# Fitting a helical minibinder to a bacterial enzyme

The surface covered by this binder was a patch of β-strands and adjoining loops on a putative gamma-glutamylcyclotransferase from Methylococcus. It offered exposed aromatic and aliphatic side chains, several charged groups, and backbone available for hydrogen bonding.

Target sequence: MRLSCFPRAKSRMDGLSHNFVFIRRTQLQTSLFAYGTLQLPEVMAAVTGRTFAAVPAWLFDHARYRLRHRIYPGLRRETGAVTAGTLFLGLDPQALARLDRFEDGFYTRTGVMVSTVELGCQPAQVYLIPPCSEHLLVYRGWSLDDFIRTHASAYVRRCRRQFR

Starting binder, 67 residues: MSAKENLREVLKKIIEAEESIVKKIKKHLAENIDFDLVDKYIKKYLGDEDKELKEKYEKAKKELKSL

A model of the two together, with the target as the first chain:
């Protein structure tokens, strides 16, 4: 009996072969929870070359802090904390790859659940400071408004130069 | 689920988080919540509804801002 066309294992995904019809394709979309400078549309566009639909969101049990020697923040797991941000929708794999190159190597991208008013609870990717990099945190608040006022114009120009 | 129900859930979770944040005396974390955004949603979606929930939220917000 020949099984060559049933790659296995995967009838579950319809044998992956069925899931290949829609999964490997341009249909794969990811949401990103941004809590720092990426919340600015100009920064997101400078890095990814694209714009994405976005809604406000909150990430519970995580806290945003300043980073040592940086004008952008970090986020860590912290029970009881609450962090507001922006949920960007519909990121394609290329956009994520550009974001992975943009973010400093001390971040880890991971899955979380965020809360939104418009869309309810949503899965998202987020860039965190892992425990091994927590020495980079300065336990003081980081403000998007302060960043916009003092750094954003120069930062956007820098991002555009790096991601032409 | 409706936007009203989603907002009610966010408010309840902020109220719950206030107890933890205040107990830990971590004033910088209150700024991360973005109360102006929450207040804008309350005005947009709740109007005069949910008086008790909104009062609990306002109390939590006052405590968090006083850190």
């Amino acid at each position: 009996m020949r099984l060559s066309c049933f790659p296995r294992a995967k009838s579950r995904m319809d044998g992956l072969s069925h899931n290949f019809v829609f999964i490997r394709r341009t249909q794969l979309q990811t949401s990103l929870f941004a809590y720092g400078t990426l919340q600015l549309p100009e920064v997101m566009a400078a890095v990814t070359g694209r714009t994405f639909a976005a809604v406000p969101a909150w990430l519970f049990d995580h806290a945003r802090y300043r980073l040592r020697h940086r004008i952008y923040p970090g986020l860590r797991r912290e029970t009881g904390a609450v962090t507001a941000g922006t949920l960007f929708l519909g990121l394609d794999p290329q956009a994520l790859a550009r974001l992975d190159r943009f973010e400093d190597g001390f971040y880890t991208r991971t899955g979380v659940m965020v809360s939104t008013v418009e869309l309810g609870c949503q899965p998202a990717q987020v860039y965190l400071i892992p425990p091994c990099s927590e020495h980079l945190l300065v336990y003081r608040g980081w403000s998007l408004d302060d960043f916009i006022r003092t750094h954003a114009s120069a930062y956007v120009r820098r991002c555009r130069r790096q991601f032409r | 689920m409706s936007a009203k129900e989603n907002l009610r859930e966010v408010l309840k979770k902020i109220i719950e988080a206030e107890e933890s944040i205040v107990k830990k005396i971590k004033k910088h974390l209150a700024e991360n919540i973005d109360f102006d955004l929450v207040d804008k949603y309350i005005k947009k979606y709740l109007g005069d509804e949910d008086k008790e929930l909104k009062e609990k939220y306002e109390k939590a917000k006052k405590e968090l801002k006083s850190l």

The binder's first helix lay against target Trp58, Phe60 and Val117, its second ran past Arg64 and Val82, and its third covered Pro56, Trp58, Val117 and Glu118. Every structure and binding verdict here was computed, not measured. Each round mutated the best binder so far, called the reference, and was compared with it.

## Around target Trp58 and Arg64

Round 1 made V38Y in helix 3, where the binder's valine rested on target Trp58. Under V38Y, predicted affinity went down, and the reference stayed. No reliable bound arrangement emerged, so crowding by the much larger tyrosine was only a plausible explanation.

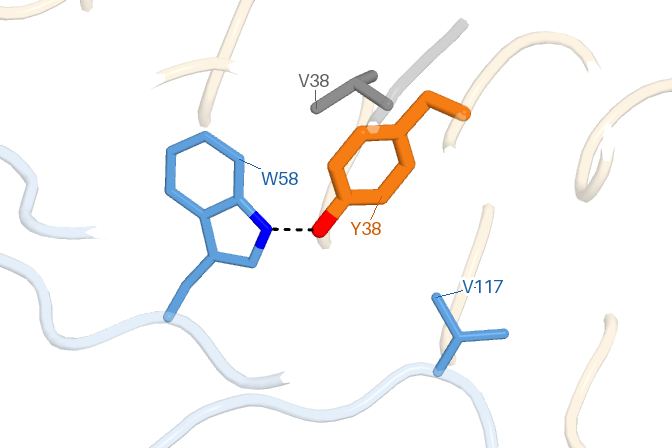
V38Y beside target Trp58 and Val117, with the old side chain gray, the new one orange and target residues blue. Throughout, dashed lines are the polar contacts of just the one model drawn; only those that persist from model to model count as bonds in the text.

Round 2 combined L7M and I33L. Binder Leu7 touched target Val117, while Ile33 lay against Val82 and hydrogen-bonded to Trp58 through its backbone. The pair was computed to bind more weakly and was dropped. Both replacements kept those contacts and binder Lys13 gained a hydrogen bond to target Ser115, but binder Asn32 lost its packing and one hydrogen bond with target Arg64. That disturbance may have been the cost, though neither mutation could be singled out.

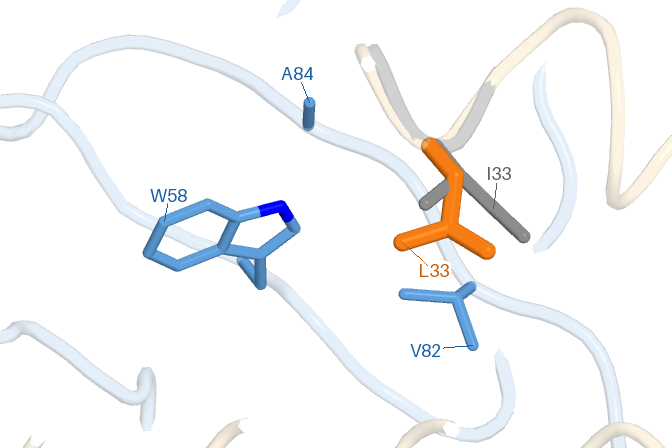
I33L with target Trp58, Val82 and Ala84.

Round 3 tried N32E. Binder Asn32 leaned on target Arg64, hydrogen-bonded to both its side chain and its backbone, and paired backbone to backbone with Ala84. In the predictions, N32E appeared to compromise binding, and it was discarded. The variant could not be placed with confidence. Glutamate might seem a natural partner for arginine, but it is longer than asparagine and lacks the amide donor, which probably mattered more than charge.

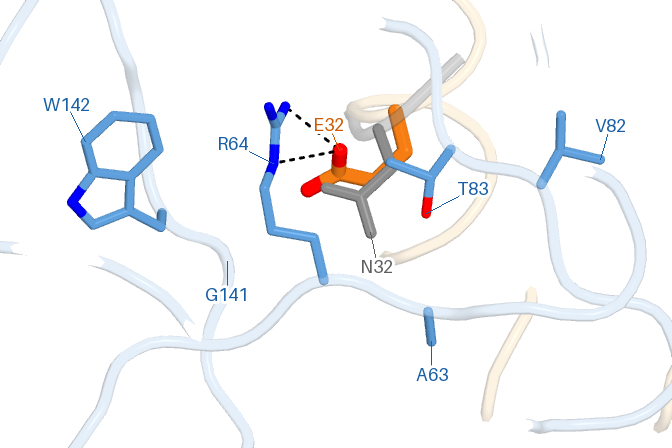
N32E near target Ala63, Arg64 and Thr83.

## Helix 1 against target Phe60 and Val117

Round 4 introduced N6D. Binder Asn6 hydrogen-bonded to the backbone of target Val117 and nestled against that residue and Gly120. This mutation lowered predicted affinity sharply and was rejected. No dependable pose was found. Aspartate has nearly the same shape but cannot donate a side-chain hydrogen bond, so it likely left an unsatisfied charge against the target's backbone.

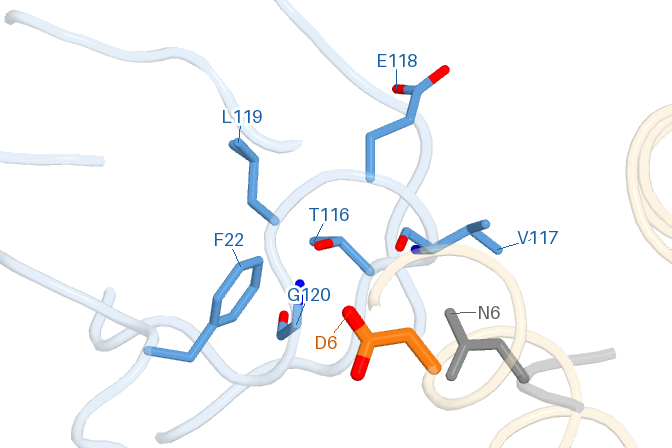
N6D beside the target loop from Thr116 to Gly120.

Round 5 tested K13Q, at a binder lysine lying on target Phe60. It rendered the binder neither more nor less potent in the model, and the reference stood. Glutamine touched the same ring, suggesting that the contact needed the side chain's carbons rather than its charge.

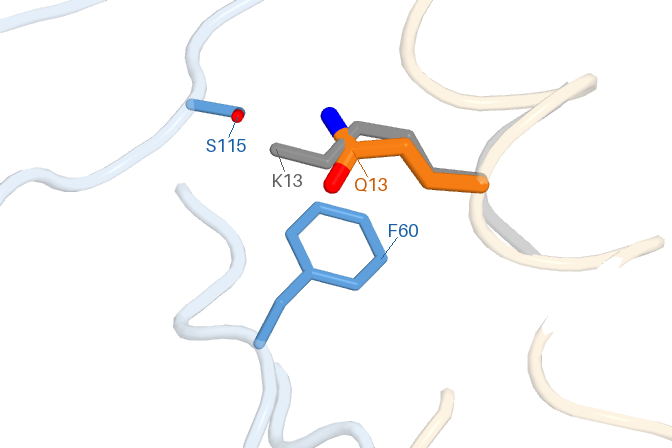
K13Q with target Phe60 and Ser115.

Round 6 paired V10I with E31Q. Binder Val10 sat on target Trp58, and Glu31 only grazed Arg64. Under these mutations, predicted affinity went up, and both entered the reference. Ile10 reached target Ser115, Thr116 and Val117 as well as Trp58, Gln31 merely brushed Gly141, and binder Asn32 picked up Thr83. Fuller packing by isoleucine's extra carbon was the likelier cause, but neither change was tested alone.

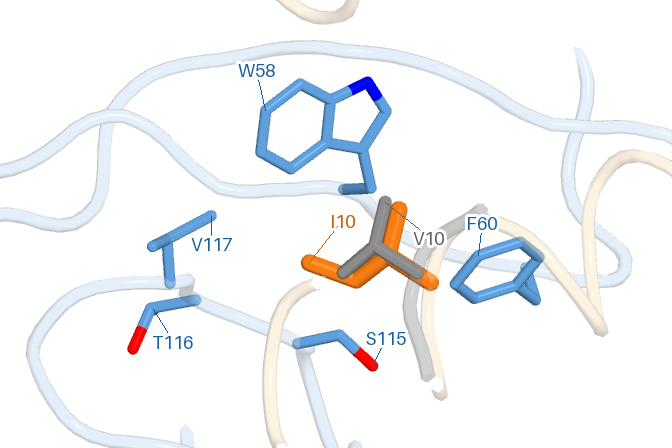
V10I among target Trp58, Ser115, Thr116 and Val117.

## Helix 2 and the neighbouring contacts

Round 7 made I33S, at the binder isoleucine that covered target Val82 and bonded through its backbone to Trp58. The computed result was much weaker binding, so Ile33 stayed. Serine kept the backbone bond but lost Val82. Binder Ile25 and Leu29 gained contacts with target Glu78 and Val82, yet Asn32 no longer packed against Arg64 or Thr83. As with the leucine in round 2, losing isoleucine coincided with a looser Asn32, hinting that its shape helped seat that neighbour.

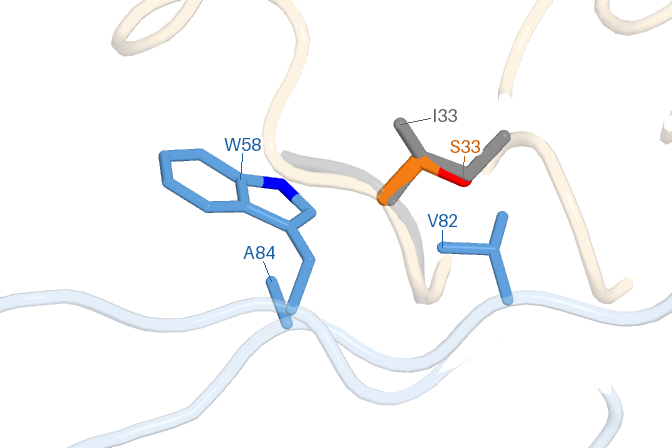
I33S with target Trp58, Val82 and Ala84.

Round 8 tried H28V. Binder His28 lay against target Arg140 and Gly141 and hydrogen-bonded to the latter's backbone. In the model, H28V appeared to boost binding, and it joined the reference. Valine gave up the hydrogen bond but packed against target Tyr65 and Arg140, while binder Ile25 met Glu78 and Leu29 met Val82. A compact nonpolar group seemed to seat the helix better than the polar ring had.

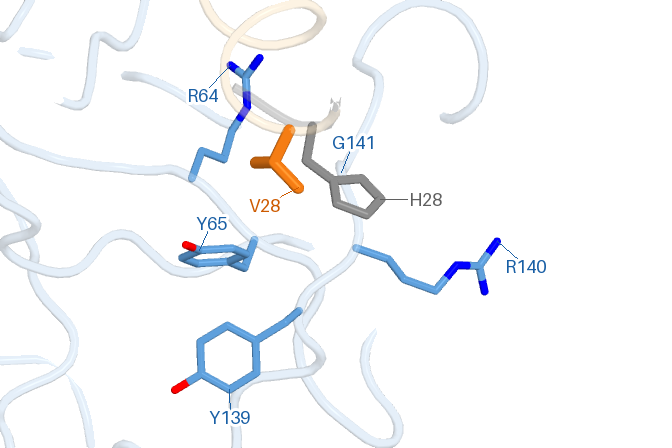
H28V among target Tyr65, Arg140 and Gly141.

Round 9 combined I10V and V28S. Binder Ile10 spanned target Trp58 and Ser115 through Val117, and Val28 touched Tyr65 and Arg140. Together the mutations lowered predicted affinity, and neither was kept. Val10 reached only Trp58, and Ser28 scarcely met Tyr65. Both sites lost nonpolar packing, so either or both could have been responsible.

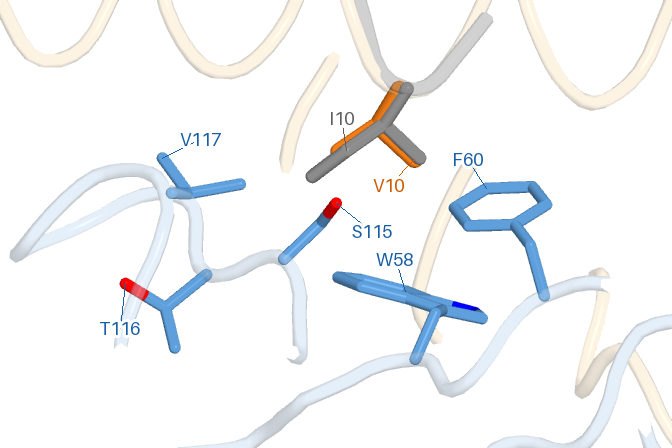
I10V with target Trp58, Ser115, Thr116 and Val117.

Round 10 introduced N32Q at the binder asparagine bonded to target Arg64 and Ala84. It rendered the binder less potent in the prediction and was set aside. Glutamine preserved the packing and the bonds to the target's backbone, but lost the bond to the Arg64 side chain. One extra methylene apparently put the amide out of position to serve both partners.

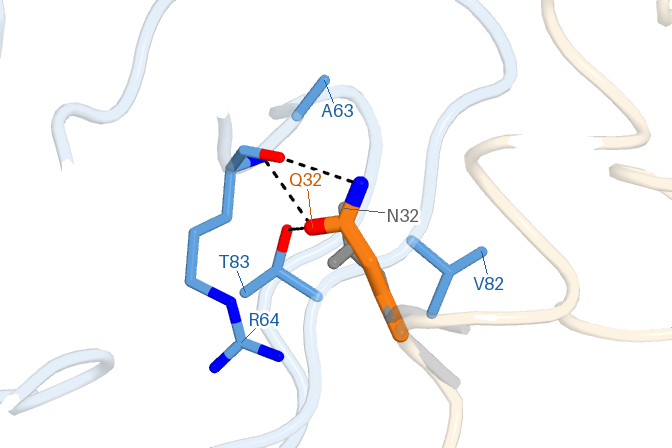
N32Q near target Ala63, Arg64 and Thr83.

## Across the aromatic face and its edges

Round 11 tested K13L, again at the binder lysine on target Phe60. Under K13L, predicted affinity held steady, and the reference was unchanged. Leucine lay on the ring and binder Ile14 also made contact with it, without evident benefit. Charged, polar and nonpolar residues thus fared alike here, suggesting a tolerant edge position.

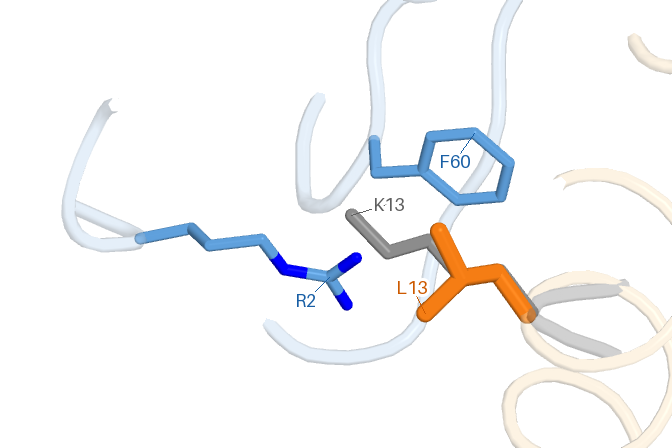
K13L with target Phe60 and Arg2.

Round 12 paired I10F with L37G. Binder Ile10 lay between target Trp58 and Ser115 through Val117, and Leu37 covered Pro56 and Trp58. The calculation gave weaker binding, and the pair was dropped. Phe10 kept isoleucine's partners, whereas Gly37 hardly reached Trp58. Target Glu118 traded its hydrogen bond with binder Tyr41 for contacts with Lys44 and Tyr45, and binder Asn6 slipped off Gly120. Glycine removes packing and destabilizes helices, making it a reasonable suspect, but phenylalanine's bulk could also have contributed.

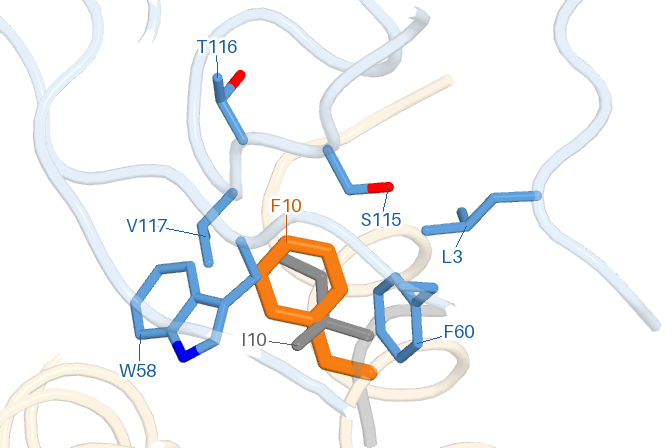
I10F among target Trp58, Phe60 and Ser115 through Val117.

Round 13 made N32F, replacing the binder amide that bonded to target Arg64. By prediction, N32F appeared to compromise binding severely, and Asn32 remained. The ring packed against target Arg64 and Gly141, and the backbone pairing with Ala84 survived. However, both hydrogen bonds to Arg64 vanished, and binder Val28 lost Arg140. Bulk apparently could not replace a short, well-placed amide.

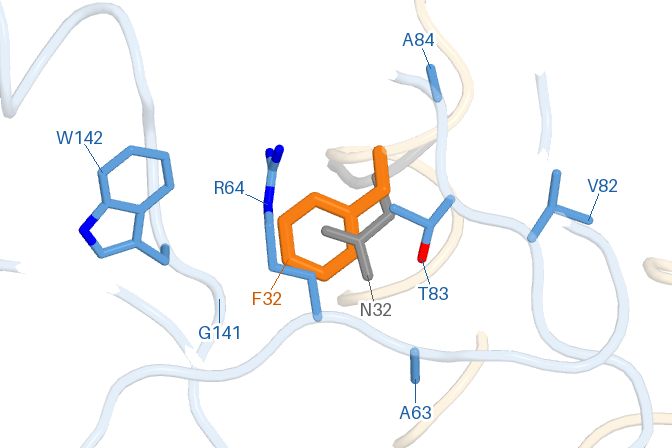
N32F near target Arg64, Ala84 and Gly141.

Round 14 tried Y41D. Binder Tyr41 touched target Pro56, Trp58, Val117 and Glu118, and hydrogen-bonded to that glutamate. The mutation cut predicted affinity steeply and was rejected. Its placement on the target was uncertain, but aspartate would presumably strip away broad ring packing and bring a negative charge near Glu118.

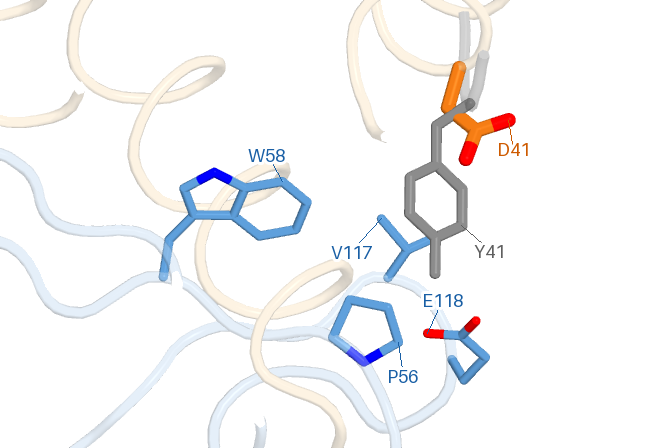
Y41D laid onto the earlier design's pose, with target Pro56, Trp58, Val117 and Glu118.

Round 15 combined L7N and I10V. Both original binder residues touched target Val117, and Ile10 also met Trp58, Ser115 and Thr116. The pair rendered the binder far less potent in the model and was discarded. No trustworthy complex emerged. Earlier designs had docked with Val10, so suspicion fell on the polar Asn7, or on thinning the cover over Val117 from both positions at once.

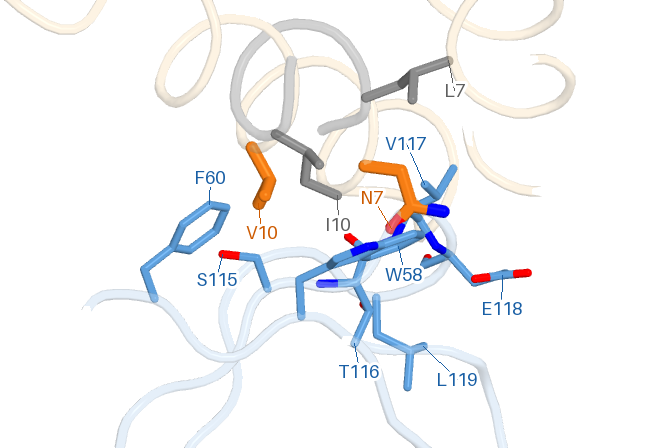
I10V and L7N laid onto the earlier design's pose, near target Trp58 and Val117.

## The binder's loop and helix 3

Round 16 introduced V22P in the loop before helix 2, where the binder's valine had no consistent contact with the target. Under V22P, predicted affinity went up greatly, and it became part of the reference. Proline made no lasting contact either, so the contacts did not explain the gain. Its restricted backbone may have held the loop in a shape suited to binding.

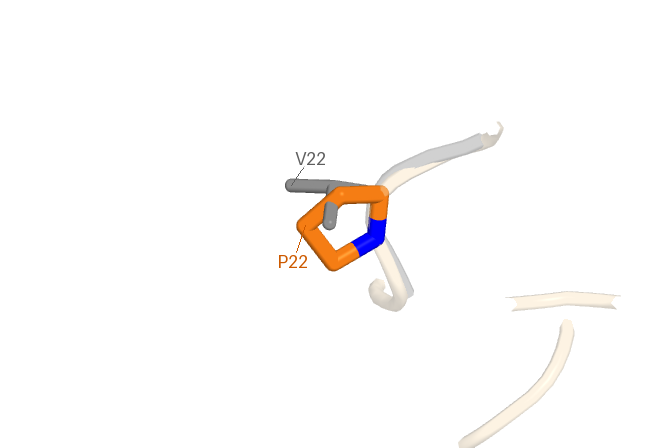
V22P, with no target residue close enough to be drawn.

Round 17 paired A3P with L37M. Binder Ala3 touched target Val117, and Leu37 rested on Pro56 and Trp58. Computed binding was essentially unaltered, and the reference was retained. Both replacements kept the same partners, consistent with methionine standing in for leucine and proline being tolerated near a helix's start.

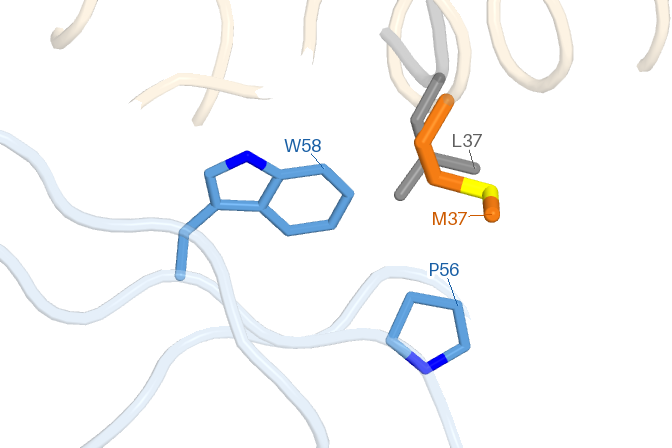
L37M with target Pro56 and Trp58.

## The whole interface

The best design was the reference from round 16, carrying V10I, V22P, H28V and E31Q. It had a confidently modelled interface and was predicted to bind far better than the starting binder.

Final sequence: MSAKENLREILKKIIEAEESIPKKIKKVLAQNIDFDLVDKYIKKYLGDEDKELKEKYEKAKKELKSL

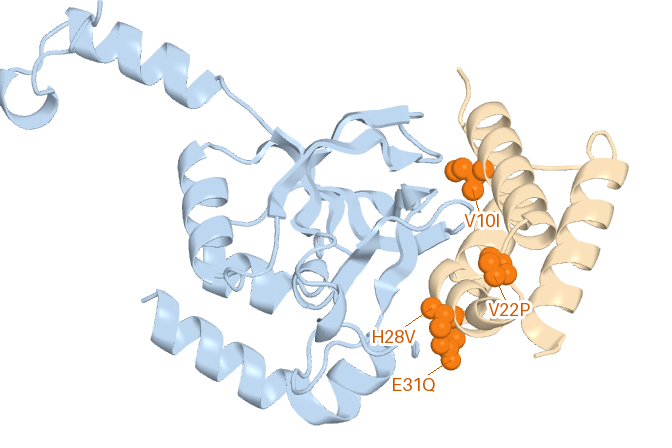
The final complex, with the target pale blue, the binder pale orange and side chains that differ from the start as orange spheres.

The predictions favored nonpolar cover over target Pro56, Trp58 and Val117. On the binder, that meant leucine at 7, isoleucine at 10, leucine or methionine at 37, a compact valine at 38, and tyrosine at 41, which also bonded to target Glu118. Evidence for positions 7, 10 and 37 came only from paired mutations. Along helix 2, they favored isoleucine at 33 against target Val82 and valine at 28 against Tyr65 and Arg140.

The key polar contacts called for asparagine at binder position 6, facing the backbone of target Val117, and at 32, facing Arg64. Position 13 was permissive, and proline at 22 helped without steadily touching the target. The changes to avoid, by these predictions, were acids at 6, 32 or 41, longer side chains at 32, a large ring at 38, and small or polar replacements for the nonpolar residues that carried the interface.